# Designing a minibinder against AriR

The target is the biofilm development protein AriR from Erwiniaceae.

Target sequence: MQDVAASARQITDYFNNAGDLLKTEGEVIKQIVADLRRRKSAFSNKDIIICLLEKLETESDVVQLDIYRHALEMVVQQTPDDLSA

Starting binder sequence: SLEELVSFIKNGLKLLGKHEREIVTYFRRKGEYGYADEFPSLIADWERVYKKLANASKLSKDELSLNIRKARAIQIRLNAIAQIVVDPN

Predicted structure:
Amino acid sequence: MQDVAASARQITDYFNNAGDLLKTEGEVIKQIVADLRRRKSAFSNKDIIICLLEKLETESDVVQLDIYRHALEMVVQQTPDDLSA
Amino acid sequence: SLEELVSFIKNGLKLLGKHEREIVTYFRRKGEYGYADEFPSLIADWERVYKKLANASKLSKDELSLNIRKARAIQIRLNAIAQIVVDPN
């Protein structure tokens, strides 16, 4: 008899193998931060915002653009408005 | 792409339908009535989102964005609940 853990694992394996299709806003930000840490000794939320704006300019997929827009909103909400002050 | 997301949800709903009863029964036996009620409710919500996205040409840009976000949020919660069954710690 197949146990319920095996049934649930079929579900979690399916969802975990979605690749970039289900990449969250947080995962996008984490990847950008990892990339920045490799390139710069120091960076700020402004650097993350610049990366997201670049992605928004170059991406054509409507699903991916939606993720980038919401990731940008998240970072902006956590960032003091240095440009207007 | 949107087409890939729609296909992913459709196939995901088929897989969930195959296993829903077993998972709900597991939670009820464990006394986890919240999860037992939530899991079918999330599947129903995901099906409603699927139907919206399958007819995306009829959606405004804001409606499309909302349903894409709902699709991901529901999937994340479904996955988290299924993971409890896989590893109950």
């Amino acid at each position: 008899m197949q146990d319920v853990a095996a049934s649930a694992r079929q579900i979690t394996d399916y969802f975990n193998n979605a690749g970039d299709l289900l990449k969250t806003e947080g995962e996008v930000i984490k990847q950008i931060v990892a990339d920045l840490r490799r390139r710069k000794s120091a960076f700020s939320n402004k650097d993350i915002i610049i990366c997201l704006l670049e992605k928004l300019e170059t991406e054509s997929d409507v699903v991916q653009l939606d993720i980038y827009r919401h990731a940008l909103e998240m970072v902006v909400q956590q960032t003091p408005d240095d440009l207007s002050a | 792409s949107l087409e890939e997301l729609v296909s992913f949800i459709k196939n995901g709903l088929k897989l969930l339908g195959k296993h829903e009863r077993e998972i709900v029964t597991y939670f009820r036996r464990k006394g986890e009535y919240g999860y037992a009620d939530e899991f079918p409710s999330l599947i129903a919500d995901w099906e409603r989102v699927y139907k919206k996205l399958a007819n995306a040409s009829k959606l405004s840009k804001d409606e499309l964005s909302l349903n894409i976000r709902k699709a991901r949020a529901i999937q994340i919660r479904l996955n988290a609940i299924a993971q409890i069954v896989v590893d109950p710690n």

All structures and binding effects described here are computed, and none has been measured.

## Around target Phe15 and Leu22

Step 1 is W46L + A73K. In the binder, Trp46 of helix 2 rests against target Phe15, while Ala73 of helix 3 makes no lasting contact. The bottom line is improved predicted binding. Neither new side chain touches the target steadily, but binder Leu16 now reaches target Phe15 and binder Gln83 reaches target Thr12, while binder Phe8 and Leu78 lose some packing. Removing the bulky indole may let the helices settle differently, though the two swaps cannot be separated. Both enter the parent sequence, the best design so far and the basis for each new step.

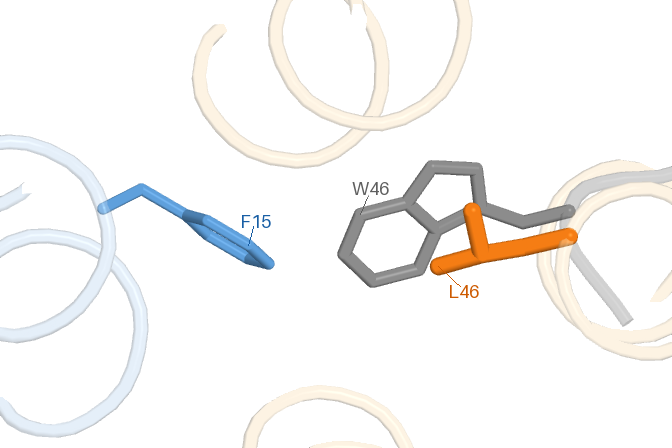
W46L beside target Phe15, with the old side chain gray, the new one orange and the target's residues blue. In every panel, a dashed line is a polar contact in that particular model; the discussion ignores those that don't recur across predictions.

Step 2 is D45E + Q75M + I76L. Binder Asp45 has no steady contact, Gln75 lies against target Phe15 and Leu22, and Ile76 grazes target Leu22 and Thr24. Relative to the parent sequence, predicted affinity increases, and all three swaps are kept. Met75 covers the same two residues, Leu76 now packs properly against its neighbours, and Glu45 stays clear of the target. Trading an amide for a nonpolar chain plausibly suits this greasy patch, but the credit belongs to the group.

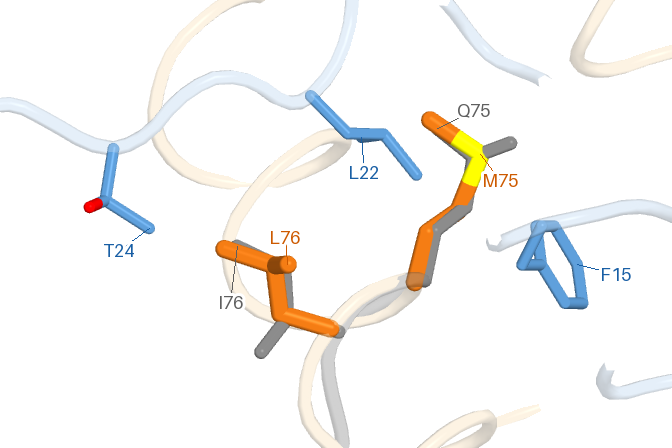
Q75M and I76L with target Phe15, Leu22 and Thr24.

Step 3 is R72M + V85W + V86E, all in binder helix 3. Arg72 packs against target Leu22 and Ile67, hydrogen-bonds to the backbone of target Leu21 and Lys23, and pairs with target Glu25. Val85 touches target Val4 and Ala8, and Val86 touches target Ala8 and Arg9. These swaps send predicted binding far below that of the parent sequence. Met72 keeps the packing but none of the polar bonds, and Trp85 finds no new partner. Glu86 bonds to target Arg9 and Thr12 but sits near the like charge of target Asp13. The lost arginine network is one likely cost.

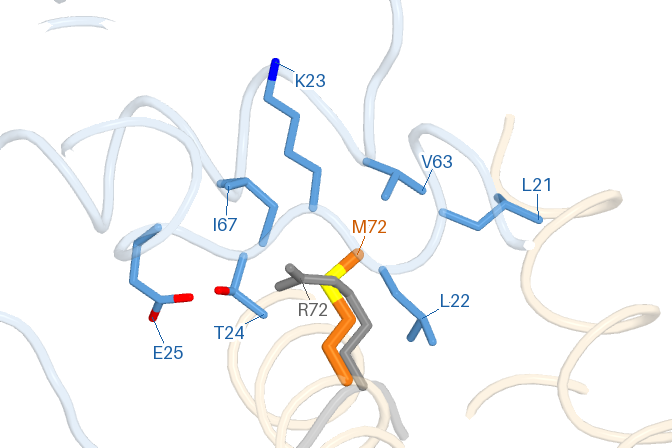
R72M among target Leu21, Leu22, Lys23, Glu25 and Ile67.

## Packing near target Val63 and Ile11

Step 4 is E4L + F39Y + I68V. Binder Glu4 sits near the like charge of target Asp61, Phe39 brushes target Ile11, and Ile68 packs against target Val63. Were the binder to take on these swaps, the expected result would be a loss of binding. Leu4 only skims target Leu21, Tyr39 remains marginal, and Val68 hardly reaches target Val63 and Asp66. Shortening residue 68 may cost more than removing the charge repulsion returns.

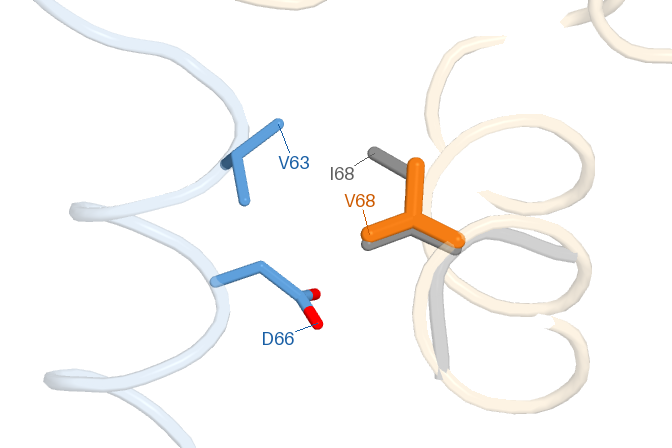
I68V next to target Val63 and Asp66.

Step 5 examines L5I + A82S. Binder Leu5 contacts target Leu21 and Val63, and binder Ala82 contacts target Ile11. Predicted binding is diminished. Ile5 keeps only a faint touch on target Leu21, and binder Arg72 loses its bond to the backbone of target Lys23. Ser82 still meets target Ile11, but brings a hydroxyl to a hydrocarbon surface. Either swap could be responsible.

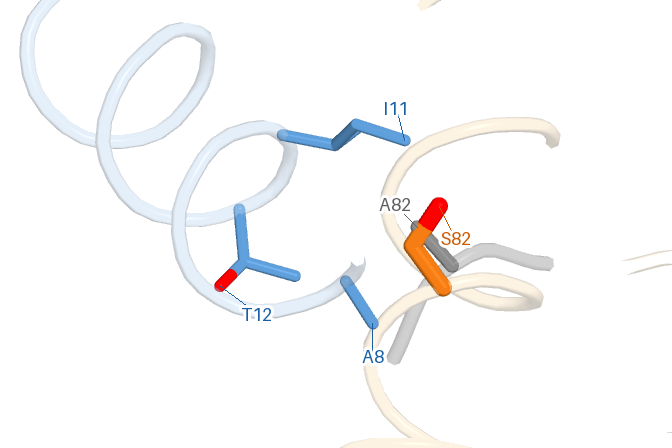
A82S near target Ala8, Ile11 and Thr12.

## Polar contacts at target Asp66, Asp61 and Ser7

Step 6 is R69H alone. Arg69, in binder helix 3, packs against target His70 and hydrogen-bonds to it. The verdict is better predicted binding, and His69 joins the parent sequence. The histidine packs and hydrogen-bonds with both Asp66 and His70 of the target, and binder Arg72 gains a salt bridge to target Asp66. The compact ring seems to organize this polar cluster well enough to outweigh a few lost contacts, including the bond from binder Ser65 to target Asp66.

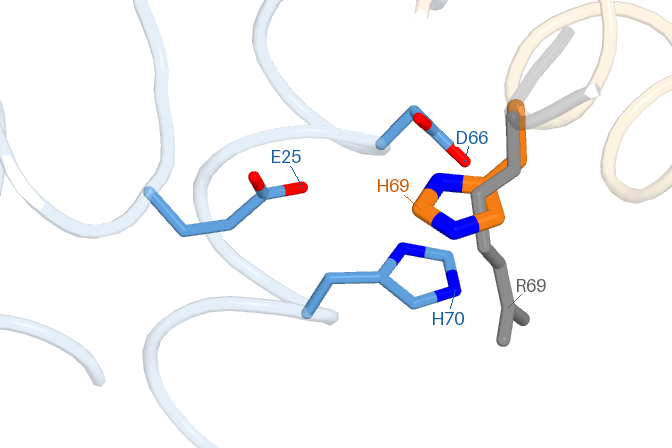
R69H with target Glu25, Asp66 and His70.

Step 7 is S1H. Ser1, at the binder's N-terminus, makes a backbone hydrogen bond with target Asp61. Computed affinity decreases relative to the parent sequence. His1 keeps that bond, and binder Leu5 even regains contact with target Leu21, so the contacts do not explain the decline.

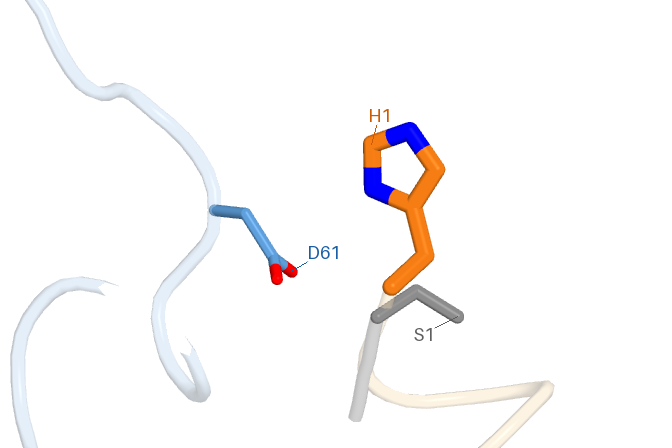
S1H beside target Asp61.

Step 8 is E22Q + Y26W, in binder helix 1. Glu22 hydrogen-bonds to target Ser7 while lying near the like charge of target Asp3, and Tyr26 leans on target Val4. Predicted binding is about level with the parent sequence, which stays in place. Gln22 keeps the hydrogen bond without the charge, and Trp26 keeps the packing. Apparently, removing this repulsion and enlarging the ring together offer little.

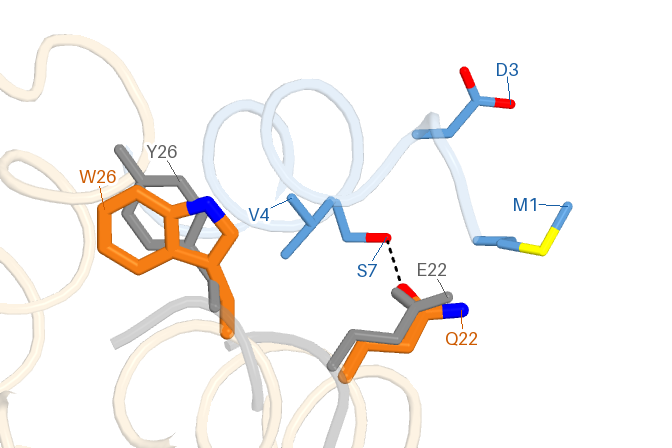
E22Q and Y26W facing target Asp3, Val4 and Ser7.

Step 9 is H69R + Q83E. Binder His69 engages target Asp66 and His70, and binder Gln83 touches target Thr12. Adopting this pair would weaken binding, according to the prediction. Arg69 holds only target His70, and the salt bridge from binder Arg72 to target Asp66 disappears, although Glu83 adds a hydrogen bond to target Asn16. This mirrors step 6, so the reversal at position 69 is the likelier cause.

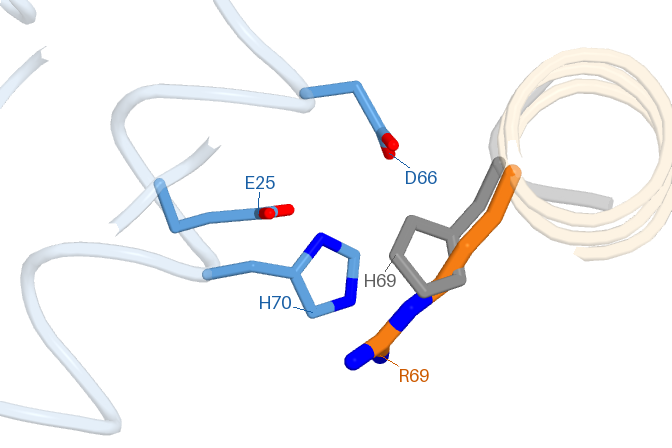
H69R with target Glu25, Asp66 and His70.

## Helices 1 and 3 across the target surface

Step 10 examines F8R + F39M + V85A. Binder Phe8 nestles among target Tyr14, Phe15, Ala18, Leu21 and Leu22. Binder Phe39 grazes target Ile11, and binder Val85 covers target Val4 and Ala8. Modelled binding is reduced. Arg8 loses target Phe15 and Leu22, Met39 and Ala85 make only glancing contacts, and the backbone bond from binder Gly12 to target Tyr14 goes. A charge in place of an aromatic ring probably fits this hydrophobic site poorly, and the smaller residue 85 may add to the loss.

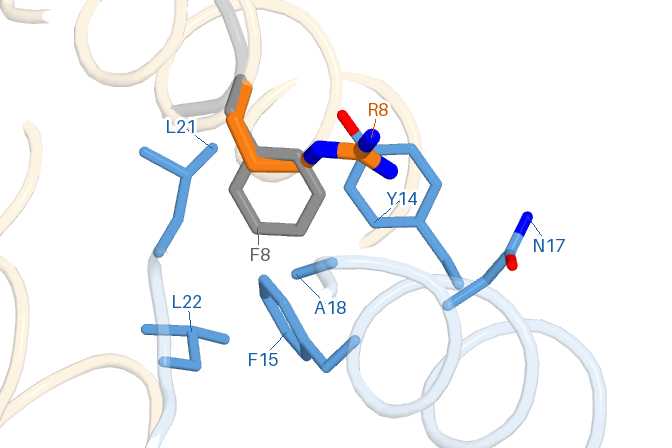
F8R among target Tyr14, Phe15, Ala18, Leu21 and Leu22.

Step 11 is Y26H + R72S. Binder Tyr26 touches target Val4. Binder Arg72 packs against target Leu22 and Ile67, bonds to the backbone of target Lys23, and bridges target Glu25 and Asp66. The upshot is poorer predicted binding. His26 retains its contact, but Ser72 scarcely reaches target Leu22, and binder His69 lets go of target Asp66. Serine has neither the length nor the charge of arginine, which probably accounts for the decline.

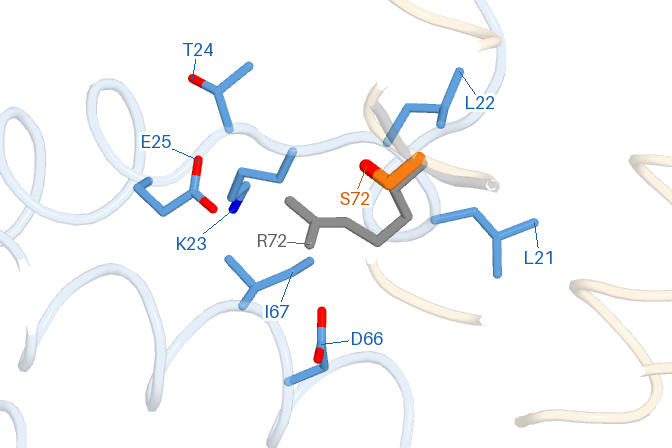
R72S near target Leu22, Lys23, Glu25, Asp66 and Ile67.

Step 12 is V86I. Val86, near the end of binder helix 3, rests on target Ala8 and Arg9. Predicted affinity is roughly maintained, and the parent sequence keeps valine. Ile86 extends to target Thr12, but binder Gln83 loses its contact with that residue. The extra carbon seems mainly to redistribute the packing.

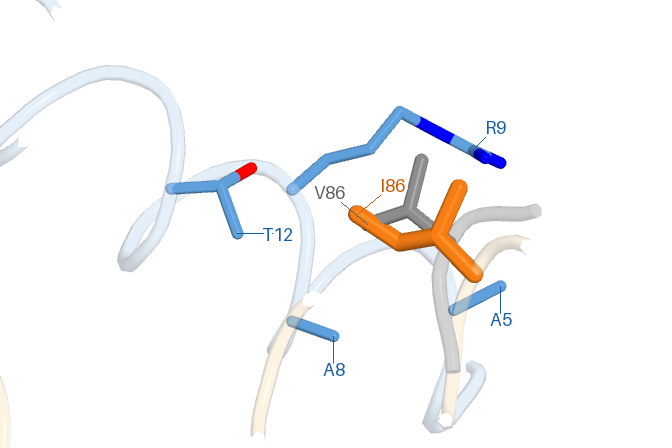
V86I beside target Ala8, Arg9 and Thr12.

Step 13 is E4P + L16M + L76F. Binder Glu4 contacts target Leu21, binder Leu16 contacts target Ile11 and Phe15, and binder Leu76 contacts target Leu22 and Thr24. With these swaps, computed binding falls far below that of the parent sequence. Met16 and Phe76 keep the same partners, while Pro4 hardly meets the target. Binder Gly12 loses its bond to target Tyr14, and binder His69 releases target Asp66. Proline may disturb the start of helix 1, or the ring at 76 may shift helix 3.

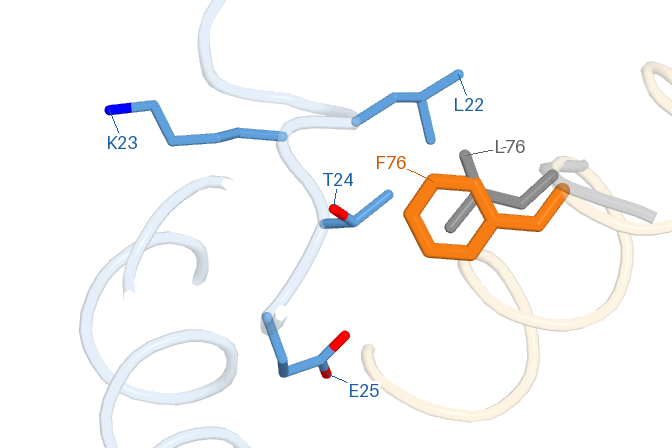
L76F with target Leu22, Lys23, Thr24 and Glu25.

Step 14 is L15F + R72V. Binder Leu15 packs against target Gln10, Ile11 and Tyr14, while binder Arg72 holds the network described in step 11. A binder carrying both swaps would be expected to suffer a large loss of binding. Phe15 of the binder misses target Ile11, and Val72 retains only target Leu22. Both sites lose contacts, and the missing salt bridges and backbone bond at position 72 are likely part of the cost.

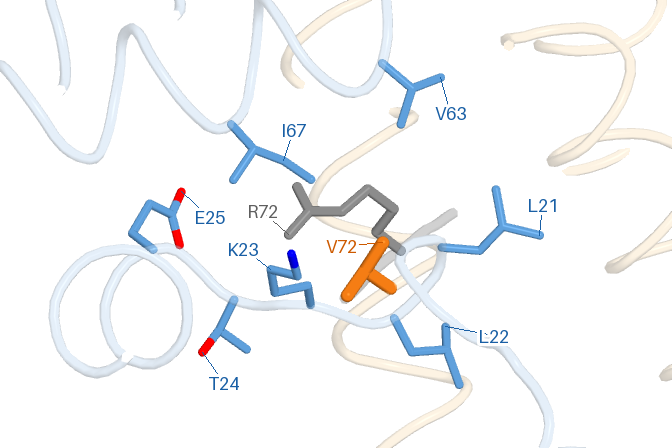
R72V near target Leu22, Lys23, Glu25 and Ile67.

Step 15 examines L2W + I23L + L76Y. Binder Leu2 skims target Asp61, Val62 and Val63, binder Ile23 touches target Ala8, and binder Leu76 lies on target Leu22 and Thr24. Predicted binding is greatly diminished. Trp2 stays peripheral, and Leu23 adds contacts with target Val4 and Ile11. Tyr76 hydrogen-bonds to the backbone of target Lys23, while binder Arg72 loses its own bond there. As in step 13, an aromatic ring at 76 accompanies a steep fall and may crowd the site, though neither step tests it alone.

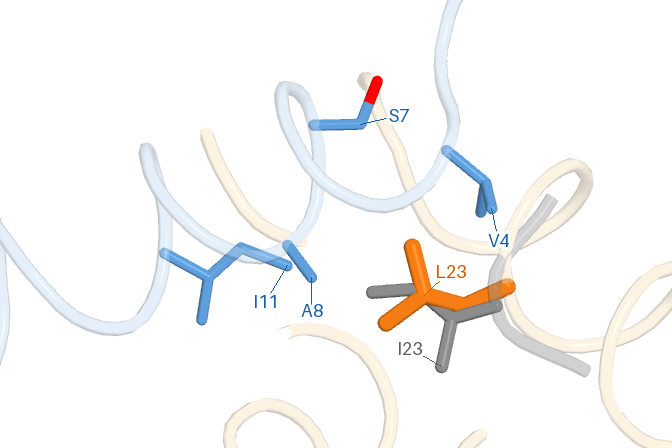
I23L facing target Val4, Ser7, Ala8 and Ile11.

Step 16 is L5I + N11Q + R72Y. Binder Leu5 touches target Val63, binder Asn11 touches target Tyr14, and binder Arg72 spans target Leu22, Lys23, Glu25, Asp66 and Ile67. The bottom line is much poorer predicted binding. Ile5 and Gln11 keep their partners. Tyr72 packs against target Leu22, Thr24 and Ile67 and bonds to the backbone of target Leu21, but cannot form salt bridges. Met, Ser, Val and Tyr at 72 all lack arginine's charge, a plausible common cause, although each comes with other swaps.

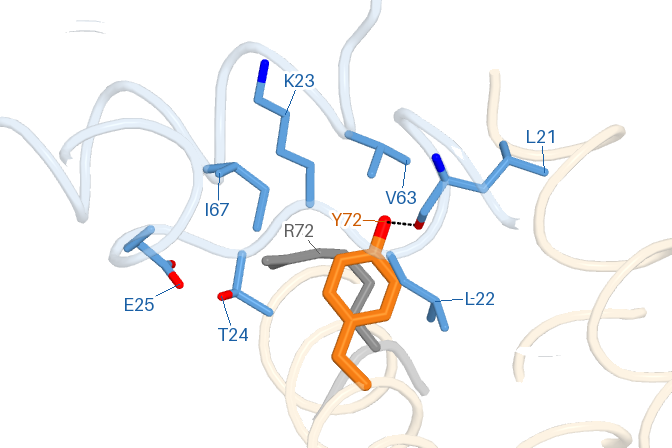
R72Y among target Leu21, Leu22, Thr24, Glu25 and Ile67.

Step 17 is E4L + L5M + V86Q. Binder Glu4 rests on target Leu21, binder Leu5 on target Val63, and binder Val86 on target Ala8 and Arg9. Modelled affinity holds about steady, and the parent sequence is retained. Leu4 makes only light contact, Met5 preserves the packing, and Gln86 keeps its neighbours while adding a hydrogen bond to target Thr12. These positions appear fairly tolerant, though small gains and losses could be cancelling.

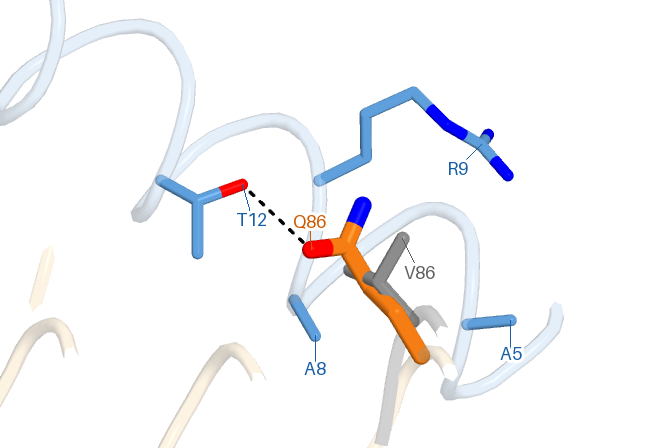
V86Q beside target Ala8, Arg9 and Thr12.

## The whole interface

The best design is the one from step 6, carrying D45E + W46L + R69H + A73K + Q75M + I76L. It is predicted to bind far better than the starting design, with a confidently modelled interface.

Final binder sequence: SLEELVSFIKNGLKLLGKHEREIVTYFRRKGEYGYADEFPSLIAELERVYKKLANASKLSKDELSLNIHKARKIMLRLNAIAQIVVDPN

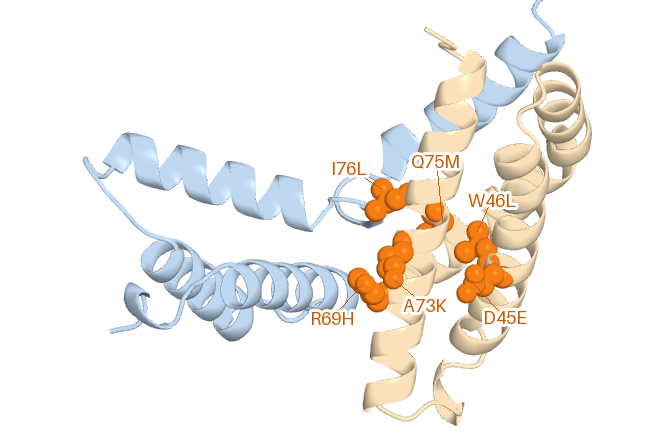
The final complex, with the target pale blue, the binder pale orange and the side chains that differ from the start as orange spheres.

The predictions favor nonpolar cover over target Ile11, Tyr14, Phe15, Leu21 and Leu22. The binder supplies it with an aromatic ring at position 8 and flexible hydrophobic chains in Leu15, Leu16, Met75 and Leu76. Binder Ile68, Ala82 and Val85 extend the packing to either side.

Next to that surface, the predictions favor a polar network. Binder Arg72 lays its long chain over target Leu22 and Ile67 and pairs its charge with target Glu25 and Asp66. Binder His69 links target Asp66 and His70, and is the only swap shown to improve predicted binding on its own. Position 86 is more permissive, accepting isoleucine and apparently glutamine.

The predictions argue against histidine at binder position 1. On the evidence of combined swaps, they also discourage replacing Arg72 with an uncharged residue, putting a charge at 8, a proline at 4 or an aromatic ring at 76, and shortening the side chains at 68 and 85.